Scientist: The target is a HIT domain-containing protein from Sar: MATPAYDRNNIFAKIIRGEIPSYKVFETEHVLAILDAFPCTAGHCLLIPKAEGYATILDMPPALAAQLFQELPRLAKAVQDAFQCDGINIVQNNGGAAGQVVFHTHIHVIPRYEGDNLIRLPGGKEMIHKSEAETVLAQIQGCL

The starting design is a 66-residue minibinder: SEEEERLIEKAMRRLEKLQRKKGIDVSPDVIRFLGWSFVELGKDVDKLTEEEKLEAFRVGKQLPSW

Here is the predicted structure of the unmutated complex.
Amino acid sequence: MATPAYDRNNIFAKIIRGEIPSYKVFETEHVLAILDAFPCTAGHCLLIPKAEGYATILDMPPALAAQLFQELPRLAKAVQDAFQCDGINIVQNNGGAAGQVVFHTHIHVIPRYEGDNLIRLPGGKEMIHKSEAETVLAQIQGCL
Amino acid sequence: SEEEERLIEKAMRRLEKLQRKKGIDVSPDVIRFLGWSFVELGKDVDKLTEEEKLEAFRVGKQLPSW
Repeated sequence: MATPAYDRNNIFAKIIRGEIPSYKVFETEHVLAILDAFPCTAGHCLLIPKAEGYATILDMPPALAAQLFQELPRLAKAVQDAFQCDGINIVQNNGGAAGQVVFHTHIHVIPRYEGDNLIRLPGGKEMIHKSEAETVLAQIQGCL
Repeated sequence: SEEEERLIEKAMRRLEKLQRKKGIDVSPDVIRFLGWSFVELGKDVDKLTEEEKLEAFRVGKQLPSW
């Protein structure tokens, strides 16, 4: 199953409850920032909402999402200042098809360095045609 | 510390023994993470039940992840 029901015993839930240790960068009432235990680059961090029950951002209350995101610039700036990285990826995966493995919402802050060749989205081959764009817009707007 | 590293290595050896016994497919880095977590929590690996160690493996398999 690509996106199972929320498991309250997932590793991030356990970390939040103190049942598994972590390297804490900071903690607020609503948010926990820790080092990724298996970093892909020096300084790789995670920003994690402490509220349980939200496997992805898709079902997250807007107020909680705001509380989570407001901490992101501070964490990213601290990482840049500490590691003098050349760039930063902010990555949040929703669902197994997007690469999510732990079904508790979490945001990766990944310092990047020239030549590290780690993360790249493939680009499209051509500009979107007007008729396709109008169709896509209508579909998305109809679900707002 | 040297004492912390010694305790982590002991925990890793116990976990590796169980890993081999049960055929658990996790990397050595996950084993180190689990050993570290026990030591950080002040847990003596020799006092953990087999079920507690197996649950640790289940959770540890979620790492490394995206």

Where do they meet?

Colleague: The binder's second helix lies against target I11, I20, P21, Y23, A37 and F38. Its third helix passes target I11 and K14, and its tail reaches target V101. Nothing here is measured: every structure and outcome comes from prediction.

Scientist: What do F33→H, S37→P and E55→L do together?

Colleague: They are predicted to be very harmful, leaving no reliable placement. Originally, binder F33 nestles among target I11, I20, A37 and F38, binder S37 touches target P21, and binder E55 pairs with target K14. Added polarity, a helix-breaking proline or the missing charge could each be responsible.

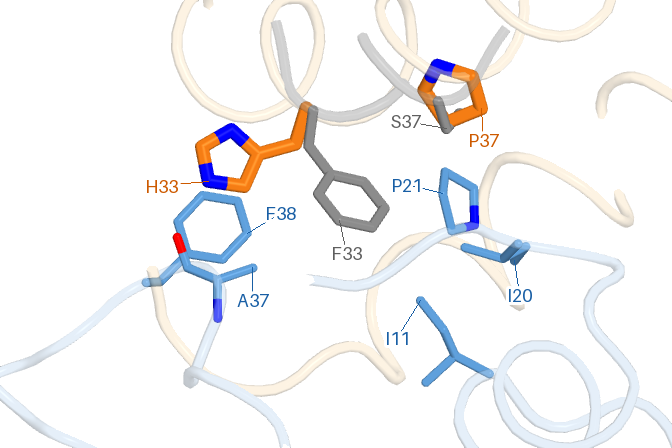
F33→H and S37→P overlaid on the earlier pose near target I11, I20, P21, A37 and F38, with old side chains gray, new ones orange and target residues blue. Throughout, dashed lines are the polar contacts of just the one model drawn; a bond that most other predictions lack is treated as absent in the text.

Scientist: And E40→S, V59→Y and P64→F?

Colleague: That design is a poorer predicted binder. Positions 40 and 64 still touch target P21 and F38, respectively. Tyrosine 59 misses target I11, which valine reaches, and binder R58 loses its bonds to target D7 and N9. The ring may be too bulky.

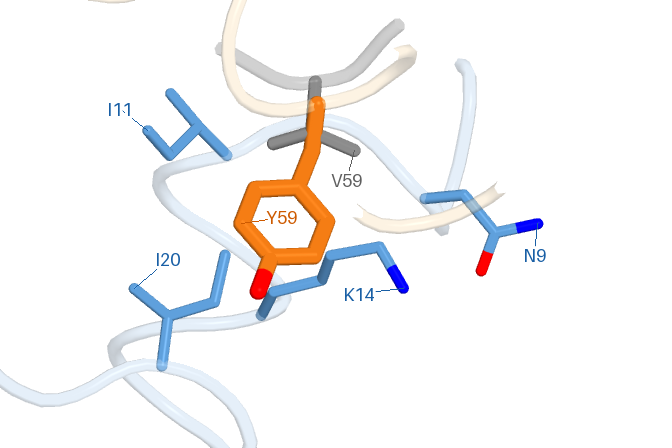
V59→Y beside target N9, I11, K14 and I20.

Scientist: What about D29→Q alone?

Colleague: It is predicted to be helpful and becomes the running best. Both side chains touch target F38, but a neutral amide probably suits that aromatic ring better than a negative charge.

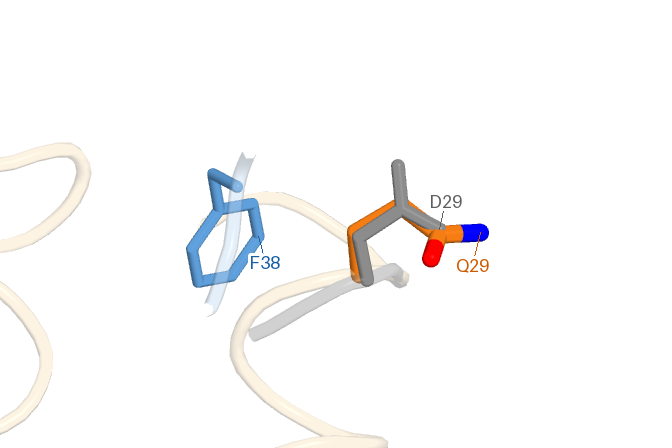
D29→Q beside target F38.

Scientist: How does L63→F fare?

Colleague: It is predicted to be harmless, no more, and is not kept. The ring retains leucine's contacts with target I11 and F38 and adds A37, but binder P64 loses target F38, perhaps cancelling the gain.

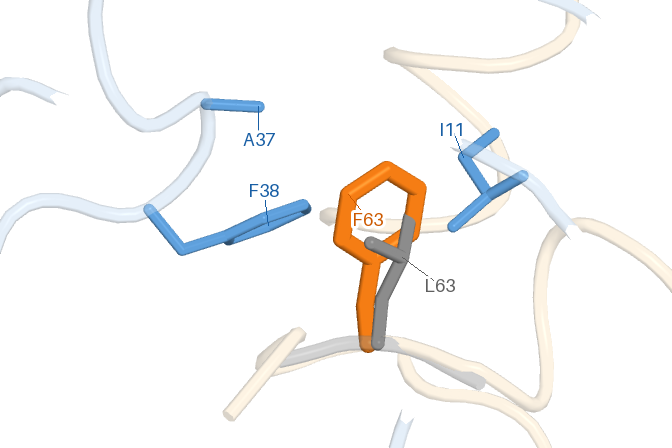
L63→F beside target I11, A37 and F38.

Scientist: And L34→F, G35→A and V59→L?

Colleague: They give a better predicted binder, the new running best. Binder F34 now grazes target I11 and I20, while position 59 keeps only target K14. Binder W66 gains target F38 and H106, though the third helix loses polar bonds. Alanine 35 has no lasting contact but may steady its helix. No single edit can take the credit.

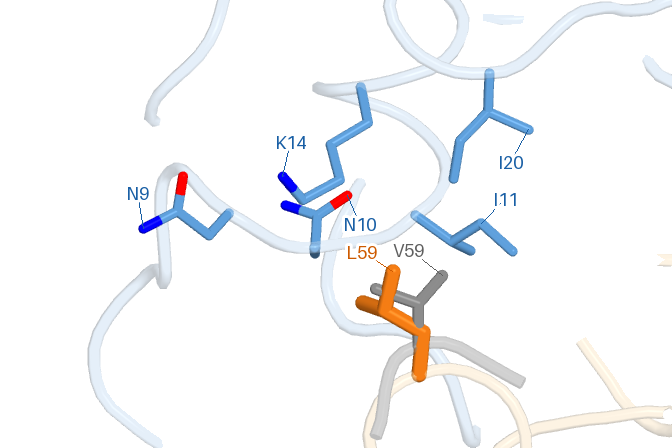
V59→L beside target N9, N10, I11, K14 and I20.

Scientist: What happens with F34→L and L41→I?

Colleague: The pair is predicted to be harmful. Position 34 loses its light touch on target I11 and I20, and binder W66 loses target H106. Isoleucine still meets target P21, but its branching suits helices less than leucine's, so either edit could matter.

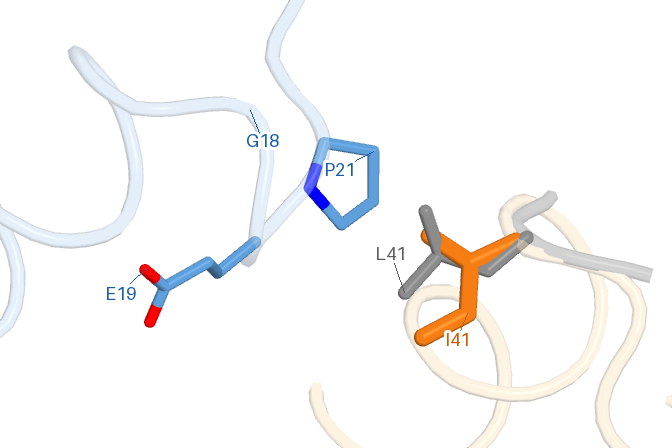
L41→I beside target G18, E19 and P21.

Scientist: What about F33→I, L59→F and L63→N?

Colleague: The result is a much poorer predicted binder, with no dependable docking. The edits remove the ring at 33, add bulk beside target K14, and put a polar group where leucine covers target I11 and F38. Together they plausibly spoil the hydrophobic fit.

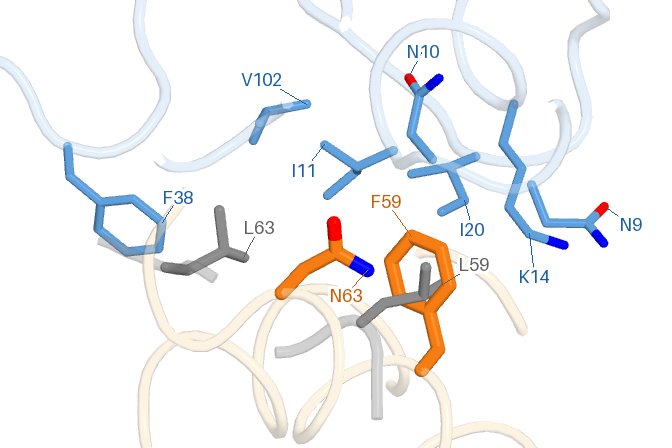
L59→F and L63→N near target I11, K14, I20 and F38.

Scientist: And F33→L by itself?

Colleague: It is predicted to be harmful. Leucine keeps target A37 and F38 but loses I11 and I20. Binder W36 also loses its hydrogen bond to target Y23, and binder W66 loses target I11 and F12, though the third helix regains contacts. Spanning this patch seems to take phenylalanine's broad ring.

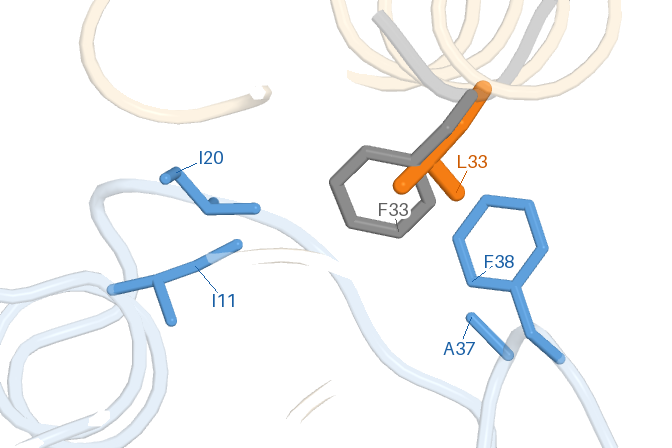
F33→L among target I11, I20, A37 and F38.

Scientist: What does reversing a charge with E16→R do?

Colleague: It is predicted to be neutral and is not carried forward. Neither side chain at this first-helix position makes lasting contact with the target.

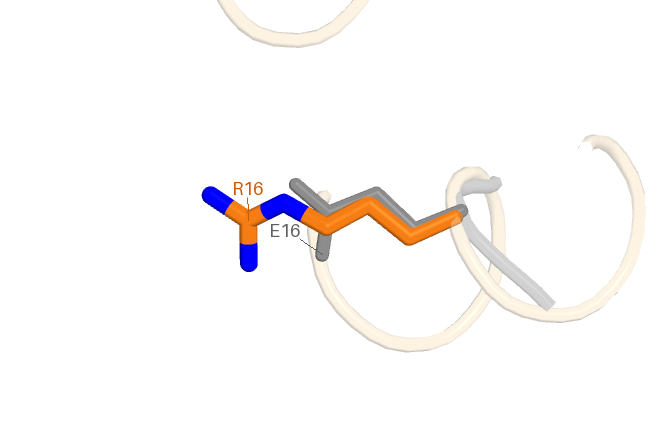
E16→R, with no target residue close enough to draw.

Scientist: And F33→I with E55→Q and R58→M?

Colleague: That combination is predicted to be very harmful, and its position on the target becomes uncertain. In the running best, binder E55 only brushes target K14, and binder R58 target D7 and N9. Losing the well-packed F33 is the likelier cause, though the charges may contribute.

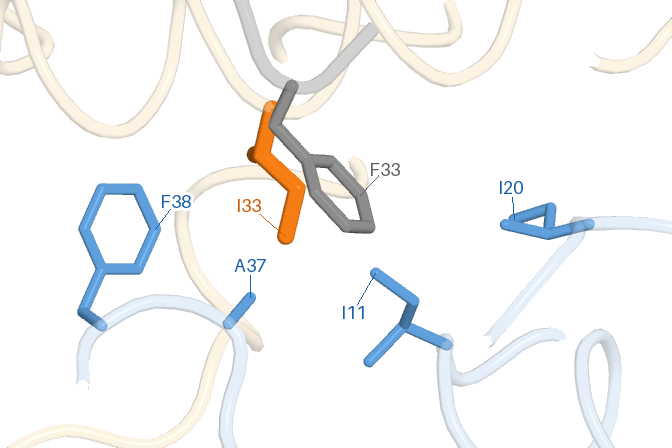
F33→I among target I11, I20, A37 and F38.

Scientist: How about L59→A and L63→I?

Colleague: They make a far poorer predicted binder. Alanine hardly reaches target K14, where leucine rests, while isoleucine 63 keeps target I11 and F38. Binder Q62 loses target V101, but other contacts form. A gap at 59 is plausible, although the contacts don't explain so large a drop.

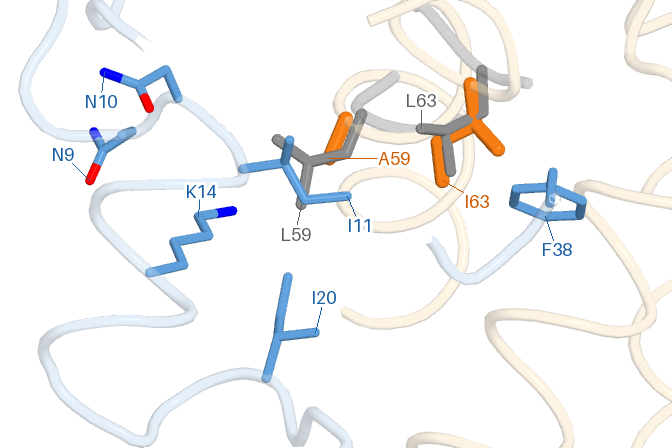
L63→I and L59→A near target I11, K14, I20 and F38.

Scientist: What comes of S37→V and L41→K?

Colleague: A poorer predicted binder. Both positions keep target P21, valine adds target I20, and lysine hydrogen-bonds to the target G18 backbone. However, binder F33 loses target I20, and binder W66 loses its backbone bond to target V101. The new contacts may displace more useful ones.

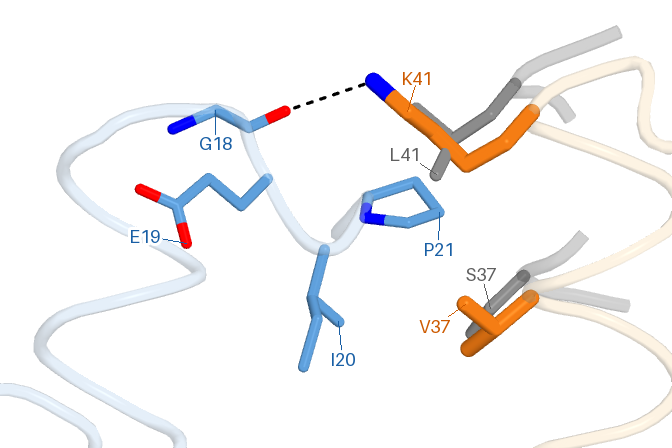
L41→K and S37→V near target G18, E19, I20 and P21.

Scientist: And E40→Y, L41→M and L59→H?

Colleague: These are predicted to be very harmful, and no trustworthy complex emerges. Both side chains replaced at 40 and 41 rest on target P21, and leucine 59 on target K14. Crowding or a polar ring at 59 might be responsible.

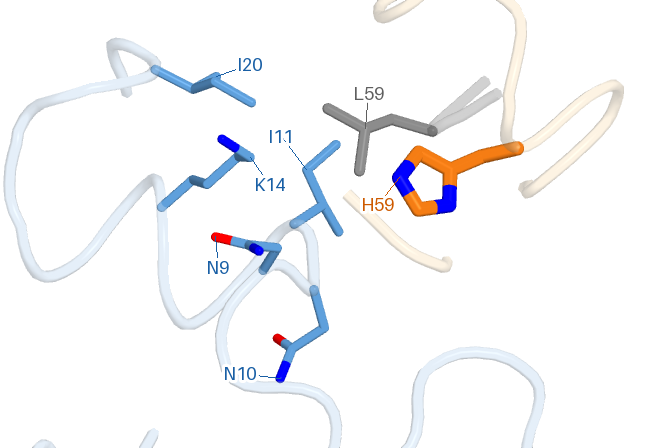
L59→H overlaid on the earlier pose near target I11, K14 and I20.

Scientist: What if E16→R comes with F57→H?

Colleague: Predicted binding is about unchanged, so the running best stays. Neither position engages the target, before or after. Binder F34 and L59 gain target I11, and binder E55 pairs with target K14, without evident benefit.

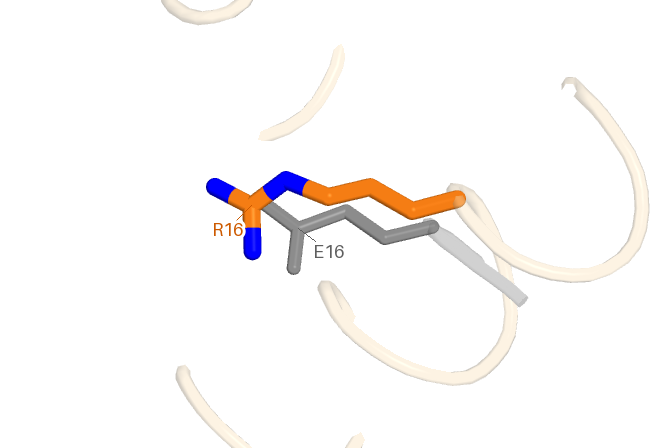
E16→R, with no target residue in drawing range.

Scientist: And Q29→M with E40→D?

Colleague: They are predicted to be harmless but bring no gain, and are not kept. Position 29 still touches target F38, and position 40 target P21. Methionine's tolerability fits the idea that an uncharged neighbour suits that ring.

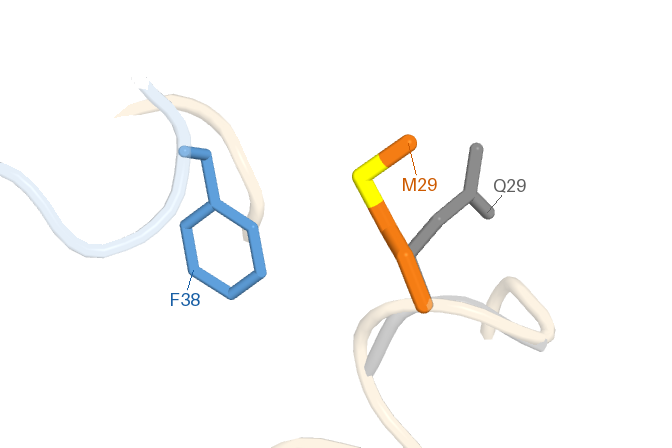
Q29→M beside target F38.

Scientist: What about F33→M, E40→L and L63→A?

Colleague: This is a much poorer predicted binder, without a credible bound arrangement. The side chains replaced at 33 and 63 both cover target I11 and F38, so flexible methionine and small alanine probably leave that patch underfilled. The effect of leucine near target P21 can't be separated.

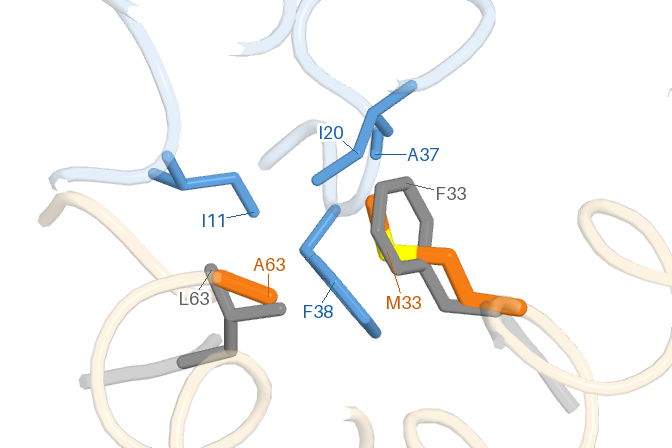
F33→M and L63→A near target I11, I20, A37 and F38.

Scientist: And K53→L with F57→H?

Colleague: The pair is predicted to be helpful and becomes the running best. Neither third-helix position contacts the target, before or after. Elsewhere, binder V30, F34 and E55 engage target F38, I11 and K14, respectively, while binder L63 loses target I11. The effect may be indirect, through helix packing, but contacts don't settle it.

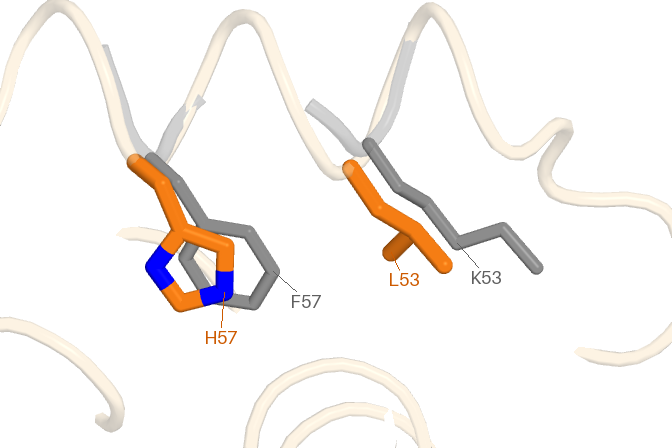
K53→L and F57→H, with no target residue close enough to draw.

Scientist: Which design is best overall?

Colleague: That last one, a far better predicted binder than the start, with a confidently modelled interface. It carries D29→Q, L34→F, G35→A, K53→L, F57→H and V59→L.

Its sequence is: SEEEERLIEKAMRRLEKLQRKKGIDVSPQVIRFFAWSFVELGKDVDKLTEEELLEAHRLGKQLPSW

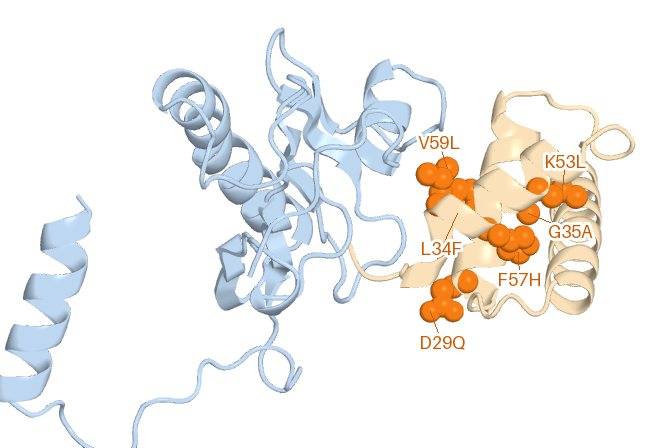
The final complex, with the target pale blue, the binder pale orange and side chains differing from the start as orange spheres.

Scientist: So what does this target want?

Colleague: The predictions favor hydrophobic cover for target I11, I20, A37 and F38, centred on phenylalanine at binder 33. They favor an uncharged residue at 29, leucine or phenylalanine at 63 and, less certainly, phenylalanine at 34 and leucine at 59.

In the final model, binder W36 hydrogen-bonds to target Y23, binder S37, E40 and L41 surround target P21, and binder E55 pairs with target K14. Binder W66 lies among target F12, D36, L46 and H106, with backbone bonds to target V101 and V102. Neither tryptophan is ever edited, so their importance is inferred.

Above all, the predictions favor leaving binder F33 alone. On evidence from combined edits only, they also argue against rings or alanine at 59, small or polar residues at 63, and proline or valine at 37.